The target is a BON domain-containing protein from Hyphomicrobiales.

Target sequence: MVIRFSGSDDASFGRQDHGHEAVGAAVSNALSAAYDIDASAITVSVVGSYVVLSGFVRSPVERQRAEDVAGEIVGENYVRSRLLYPRIS

Starting binder sequence: SLENLSEEEKKEVYKAYIKEGIREYKNLQKEIKELEAGGGSEENREKIAEKKVIQTNIIKIIDKLRKRYLPDWNIEEDEEIKAILN

Co-folded model of the target and the binder:
């Protein structure tokens, strides 16, 4: 089920602080539960209408997985990702 | 993957994370300065606020990784870190 932030009649919940906290927690919990993601260095923030993913993943594949997991919860258009991974030198 | 790395190899991975984080922090600072020079539109203010949240998150994560995995690492004397900040 996709959790909506705002825009519709019932989206008045989007102005409530507990609505933003619940969405952020849901995304964070889903990332932590994913067996193929090490979420220990990922921070989930809610900024305006978007869920922002910050921090570090181990690879570009893991970044894509984290974006997909978040998108399943909030919709892919409401995910902004600034996840980083180290380049091998 | 990390499962098969020695403790020293794991520490080098965490240092690499931190170096990428510092590079991104500096890049975000440049983006913020460009937006500030572009004027005070509401769209620019929103973009700046988002980038500052990301900067704050990067610092928190770097601090967590340093304390947890690299307690003996002197980041201020690391030559690659100095080069990134220069």
């Amino acid at each position: 089920m996709v959790i909506r932030f705002s825009g519709s009649d019932d989206a008045s919940f989007g102005r409530q602080d507990h609505g933003h906290e619940a969405v952020g927690a849901a995304v964070s919990n889903a990332l932590s539960a994913a067996y193929d993601i090490d979420a220990s260095a990922i921070t989930v923030s809610v900024v305006g209408s978007y869920v922002v993913l910050s921090g570090f993943v181990r690879s570009p594949v893991e970044r894509q997985r984290a974006e997909d997991v978040a998108g399943e919860i909030v919709g892919e258009n409401y995910v902004r990702s600034r996840l980083l991974y180290p380049r091998i030198s | 993957s990390l499962e098969n790395l020695s403790e020293e190899e794991k520490k080098e991975v965490y240092k690499a994370y931190i170096k990428e984080g510092i590079r991104e922090y500096k890049n975000l600072q440049k983006e913020i300065k460009e937006l500030e020079a572009g004027g005070g539109s509401e769209e620019n203010r929103e973009k700046i606020a988002e980038k500052k949240v990301i900067q704050t998150n990067i610092i928190k994560i770097i601090d967590k990784l340093r304390k947890r995995y690299l307690p003996d690492w002197n980041i201020e004397e690391d030559e690659e870190i100095k080069a990134i900040l220069n």

All structures and binding changes here are computed predictions, not laboratory measurements.

Honestly, the Leu28Ala mutant looks like a step backward in predicted binding. Leu28, on the binder's first helix, only grazes the target's Arg82, and with alanine there the binder has no reliable modelled pose. So light a contact hardly explains the loss, though leucine may also support the binder's own fold. The starting design remains the current lead.

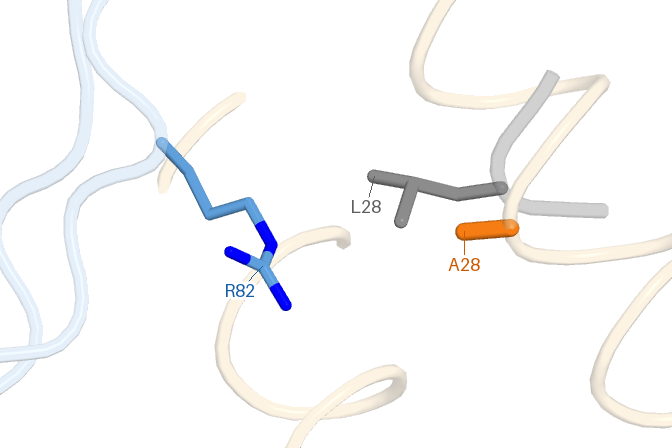
Leu28Ala beside the target's Arg82, with the old side chain in gray, the new one in orange and target residues in blue. Each close-up shows one of several predicted models, with close polar atoms joined by dashes; the text counts only contacts that most of the models share.

If we introduce Lys64Arg, what we expect to see is steady binding. On the binder's second helix, either positively charged side chain hydrogen-bonds to the backbone of the target's Ser40. The binder's Ile61 gains a contact with the target's Thr43 to no evident benefit, and the replacement is not kept.

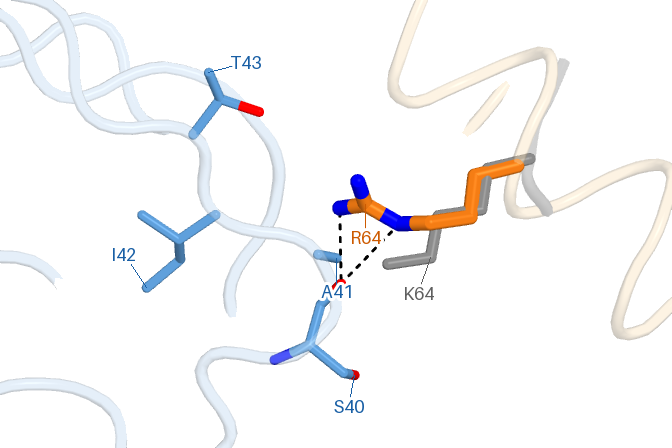
Lys64Arg with the target's Ser40, Ala41, Ile42 and Thr43.

It seems that Gly21Ser, when placed in the current lead, is unfavorable to predicted binding. Gly21, on the first helix, lies just within reach of the target's Phe56 and Leu84. The serine mutant has no dependable pose, perhaps because even a small polar side chain crowds this hydrophobic spot. Glycine stays.

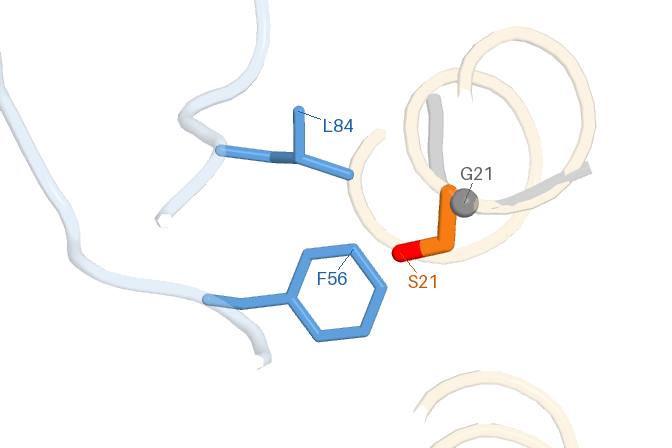
Gly21Ser, laid onto the earlier design's pose, with the target's Phe56 and Leu84.

Ser1Asp may leave the binder about as potent as the current lead in predicted binding. Ser1, in the loop at the binder's N-terminus, has no lasting target contact, and aspartate only brushes the target's Arg58. The charges are complementary, but a loose chain end probably gains little from them, and the replacement is dropped.

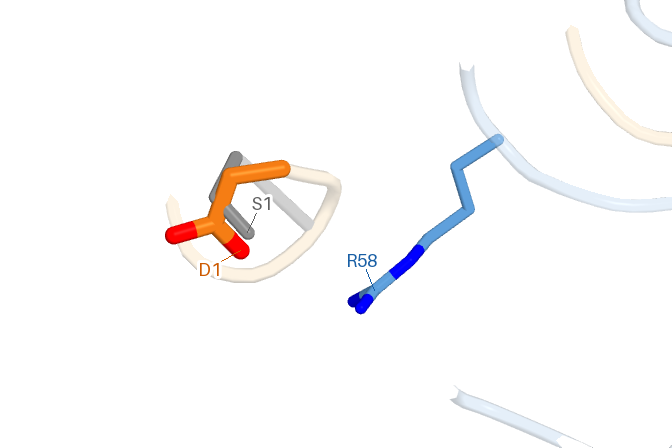
Ser1Asp with the target's Arg58.

Honestly, the Gly21Met mutant looks like a large step backward in predicted binding. Where glycine sits lightly against the target's Phe56 and Leu84, methionine leaves the binder without a trustworthy pose. Since polar serine and hydrophobic methionine both lose ground, and the larger loses more, the likely problem is lack of room. Glycine is retained.

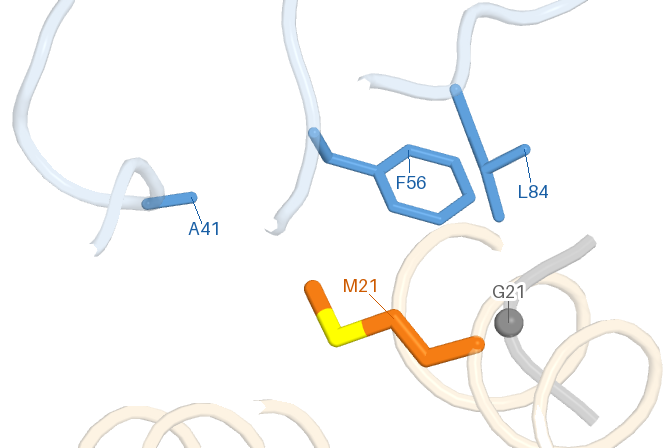
Gly21Met with the target's Ala41, Phe56 and Leu84.

If we introduce Glu24Thr, what we expect to see is looser binding. Glu24, on the first helix, forms a salt bridge with the target's Arg82 and rests against its Leu84. Threonine is shorter and uncharged, so it presumably cannot fill both roles, and the mutant's placement on the target becomes uncertain. Glutamate stays.

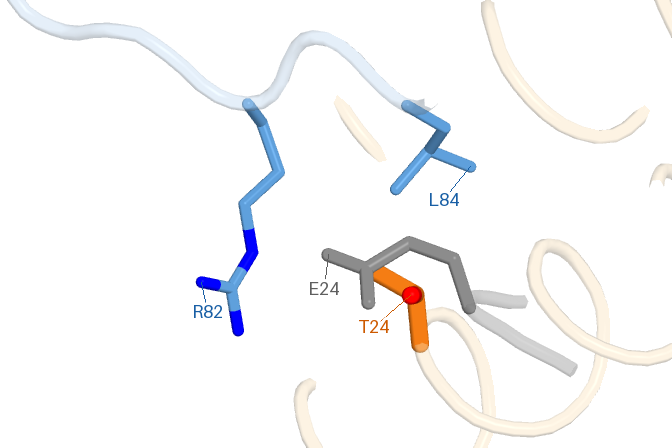
Glu24Thr with the target's Arg82 and Leu84.

It seems that Ile61Leu, when placed in the current lead, is highly favorable to predicted binding. Ile61, on the second helix, lies against the target's Ala41 and Phe56. Leucine keeps both contacts and adds the target's Gly55, while the binder's Asn57 loses its packing against the target's Ser54. Leucine has the same size but branches farther from the backbone, which may fit this hydrophobic patch better and also suits a helix. This mutant becomes the current lead.

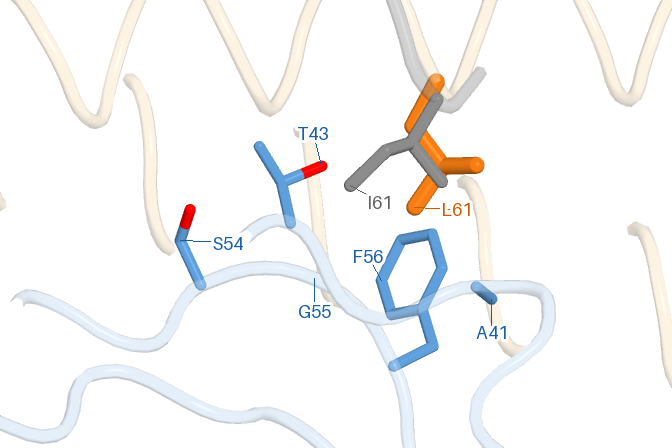
Ile61Leu with the target's Ala41, Thr43, Ser54, Gly55 and Phe56.

Val13Ile may leave the binder equally potent in predicted binding, relative to the current lead. On the first helix, the extra carbon turns a glancing touch with the target's Ile88 into a fuller contact. That residue lies at the target's C-terminal end, where added packing may count for little. Valine is kept.

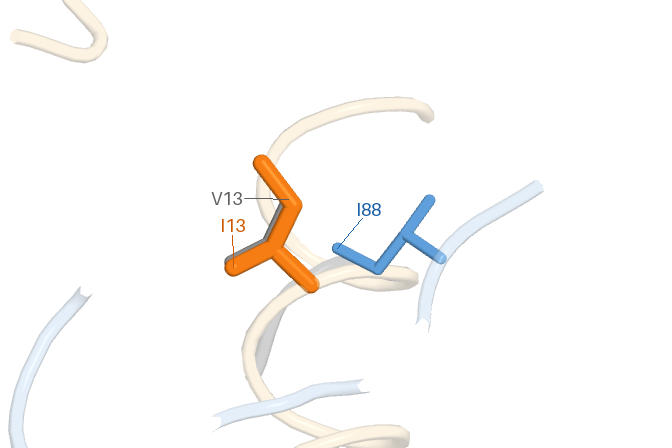
Val13Ile with the target's Ile88.

Honestly, the Tyr17Leu mutant looks like a setback for predicted binding. Tyr17, on the first helix, presses against the target's Phe56 and Pro86 and hydrogen-bonds to the backbone of its Val57. Leucine keeps the packing partners and adds the target's Tyr85, but it cannot make the hydrogen bond. Losing that bond, the aromatic ring or both probably explains the result, and the lead is unchanged.

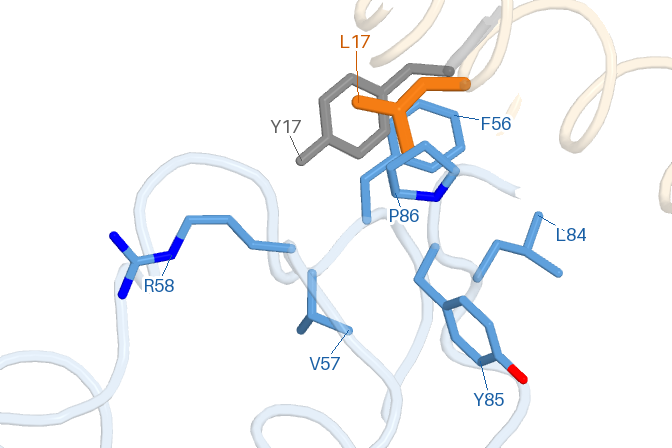
Tyr17Leu with the target's Phe56, Val57, Arg58, Leu84, Tyr85 and Pro86.

If we introduce Leu28Val, what we expect to see is weaker binding. In the current lead, the binder's Leu28 rests against the target's Arg82, which the shorter valine scarcely reaches. Together with the alanine result, this suggests that leucine's length matters, whether for contact with the arginine or for supporting the binder itself. Leucine stays.

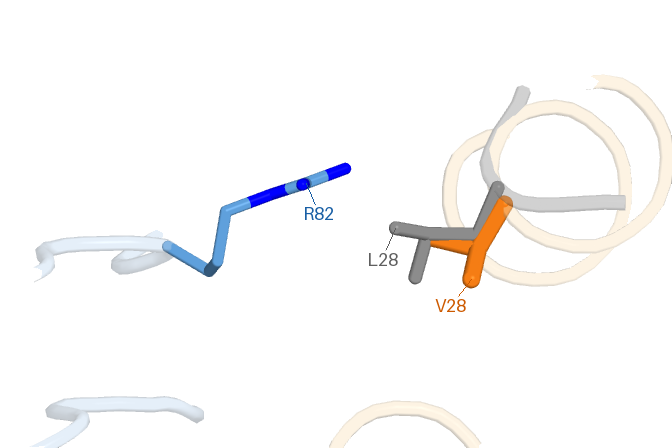
Leu28Val with the target's Arg82.

It seems that Tyr17Trp, when placed in the current lead, is favorable to predicted binding. Tryptophan preserves tyrosine's contacts with the target's Phe56 and Pro86 and its hydrogen bond to the Val57 backbone, and it adds packing against the target's Ala41, Val57 and Tyr85. The binder's Ala16 also comes to rest on the target's Pro86. A broader ring that can still donate a hydrogen bond appears to supply what leucine lacks. This mutant is the new lead, carrying Tyr17Trp/Ile61Leu.

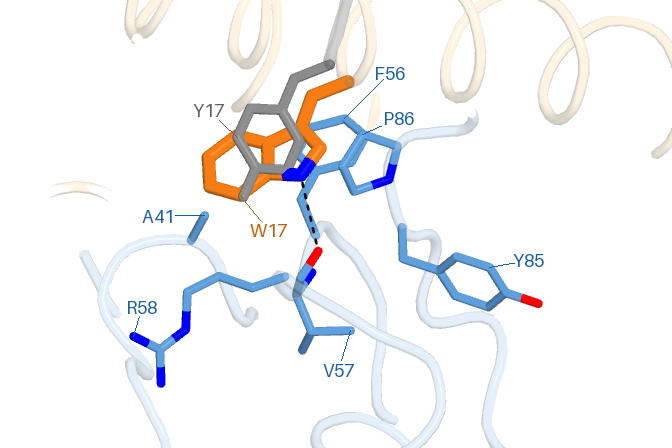
Tyr17Trp with the target's Ala41, Phe56, Val57, Arg58, Tyr85 and Pro86.

Glu46Leu may leave predicted potency about level with that of the current lead. Neither side chain at this second-helix position holds a steady contact with the target. Elsewhere, the target's Arg87 loses both a salt bridge with the binder's Glu20 and a like-charge encounter with the binder's Arg23, changes that may offset each other. The replacement is not carried forward.

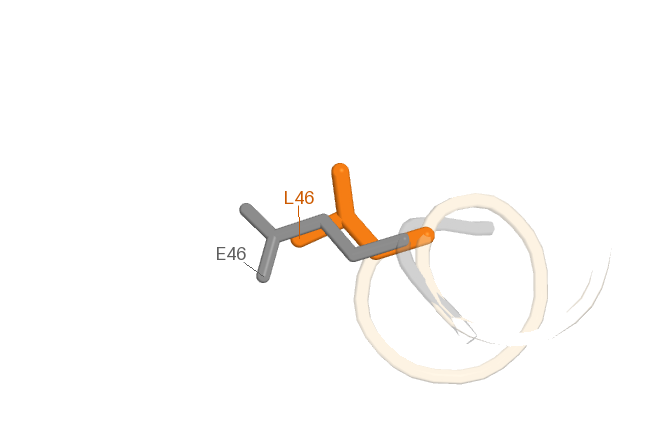
Glu46Leu, with no target residue near enough to be drawn.

Honestly, the Leu61Tyr mutant looks like a major step backward in predicted binding. Tyrosine meets the target's Ala41 and Phe56 just as leucine does, but along the same helix Val53 loses contact with the target's Val47, and Asn57 loses its hydrogen bond to the target's Ser45. The binder's Val13 gains contact with the target's Ile88, and its Arg23 moves away from the target's Arg87, but these evidently do not compensate. The bulky ring probably pushes the second helix out of position. Leucine remains.

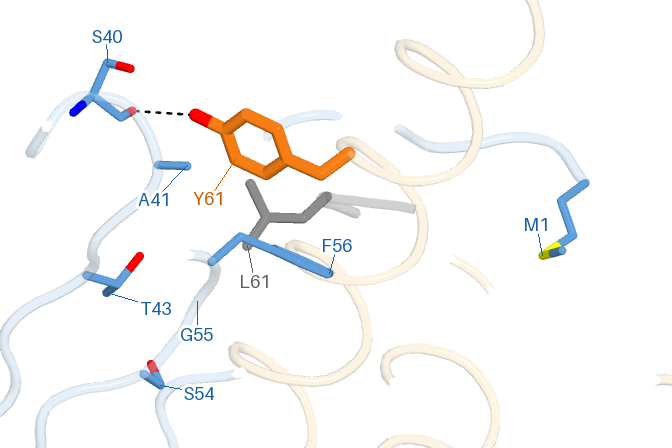
Leu61Tyr with the target's Met1, Ser40, Ala41, Thr43, Ser54, Gly55 and Phe56.

If we introduce Glu50Asp, what we expect to see is much looser binding. Glu50, on the second helix, lies against the target's Val52 and Arg80 and forms a salt bridge with that arginine. Aspartate keeps the charge but is one carbon shorter, and no convincing pose emerges. It may offer too little nonpolar surface while holding its charge close to a hydrophobic part of the target's sheet. The replacement is discarded.

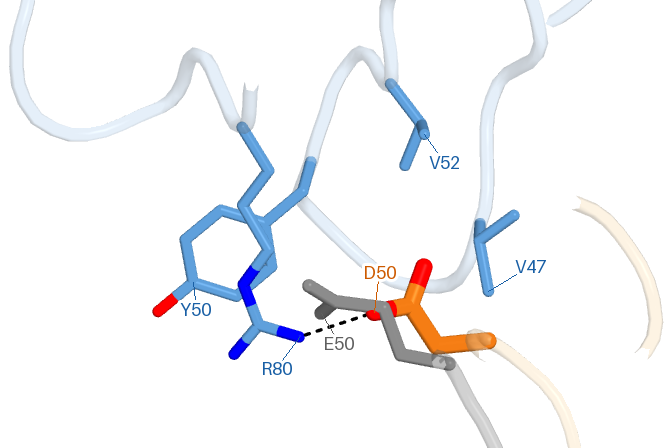
Glu50Asp with the target's Val47, Tyr50, Val52 and Arg80.

It seems that Glu50Ile, when placed in the current lead, strengthens predicted binding. Isoleucine gives up the salt bridge, keeps contact with the target's Val52 and Arg80, and adds its Val47 and Tyr50. The binder's Glu46 now meets the target's Tyr50 and its Asn57 packs against the target's Ser54 again, while its Leu28 loses packing against the target's Arg82. Read alongside aspartate, this suggests that covering the hydrophobic surface matters more here than pairing with the arginine. This mutant becomes the current lead.

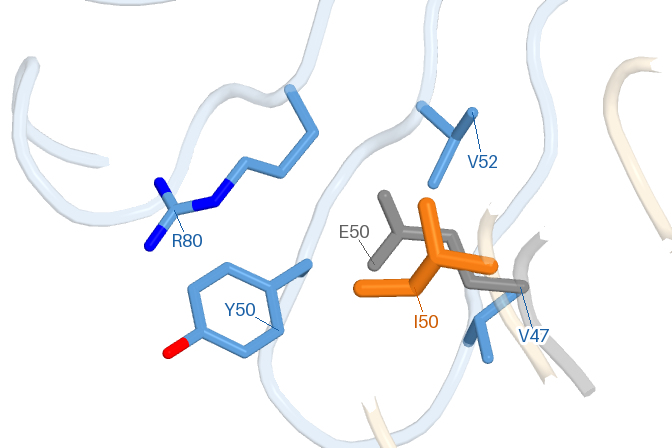
Glu50Ile with the target's Val47, Tyr50, Val52 and Arg80.

Lys64Arg may leave the binder no more or less potent than the current lead in predicted binding. In this background, neither lysine nor arginine keeps a stable contact with the target, which fits the lack of effect. Lysine stays.

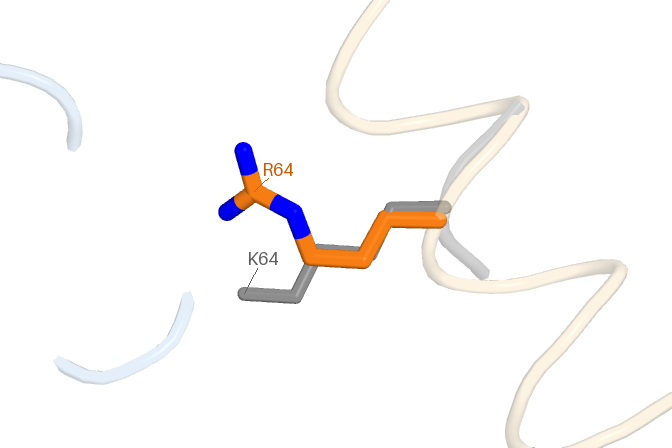
Lys64Arg, with no target residue within drawing distance.

The best design overall is Tyr17Trp/Glu50Ile/Ile61Leu, which has a confidently modelled interface and is predicted to bind far better than the starting design.

Final binder sequence: SLENLSEEEKKEVYKAWIKEGIREYKNLQKEIKELEAGGGSEENREKIAIKKVIQTNIIKLIDKLRKRYLPDWNIEEDEEIKAILN

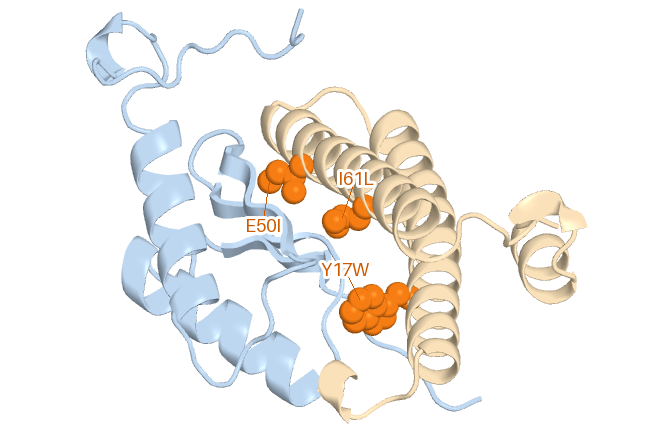
The whole final complex, with the target in pale blue, the binder in pale orange and the side chains that differ from the start as orange spheres.

For this target, the predictions favor well-fitted hydrophobic side chains at three binder positions. Position 17 does best with a large aromatic hydrogen-bond donor, tryptophan, against the target's Phe56, Val57 and Pro86. Position 61 suits leucine against the target's Ala41 and Phe56. Position 50 suits isoleucine, covering the target's Val47, Tyr50, Val52 and Arg80.

Around these, the predictions favor keeping the binder's Gly21, its full-length Leu28, and its Glu24 paired with the target's Arg82. The binder's Glu31 also pairs with that arginine, its Asn57 hydrogen-bonds to the target's Ser45 and Ser54, and its Val53, Ile54 and Leu65 add packing, though none of these is tested by replacement. The changes to avoid are added bulk at position 21, shorter side chains at 24 or 28, leucine at 17, aspartate at 50 and tyrosine at 61. The replacements tried at positions 1, 13, 46 and 64 make little predicted difference.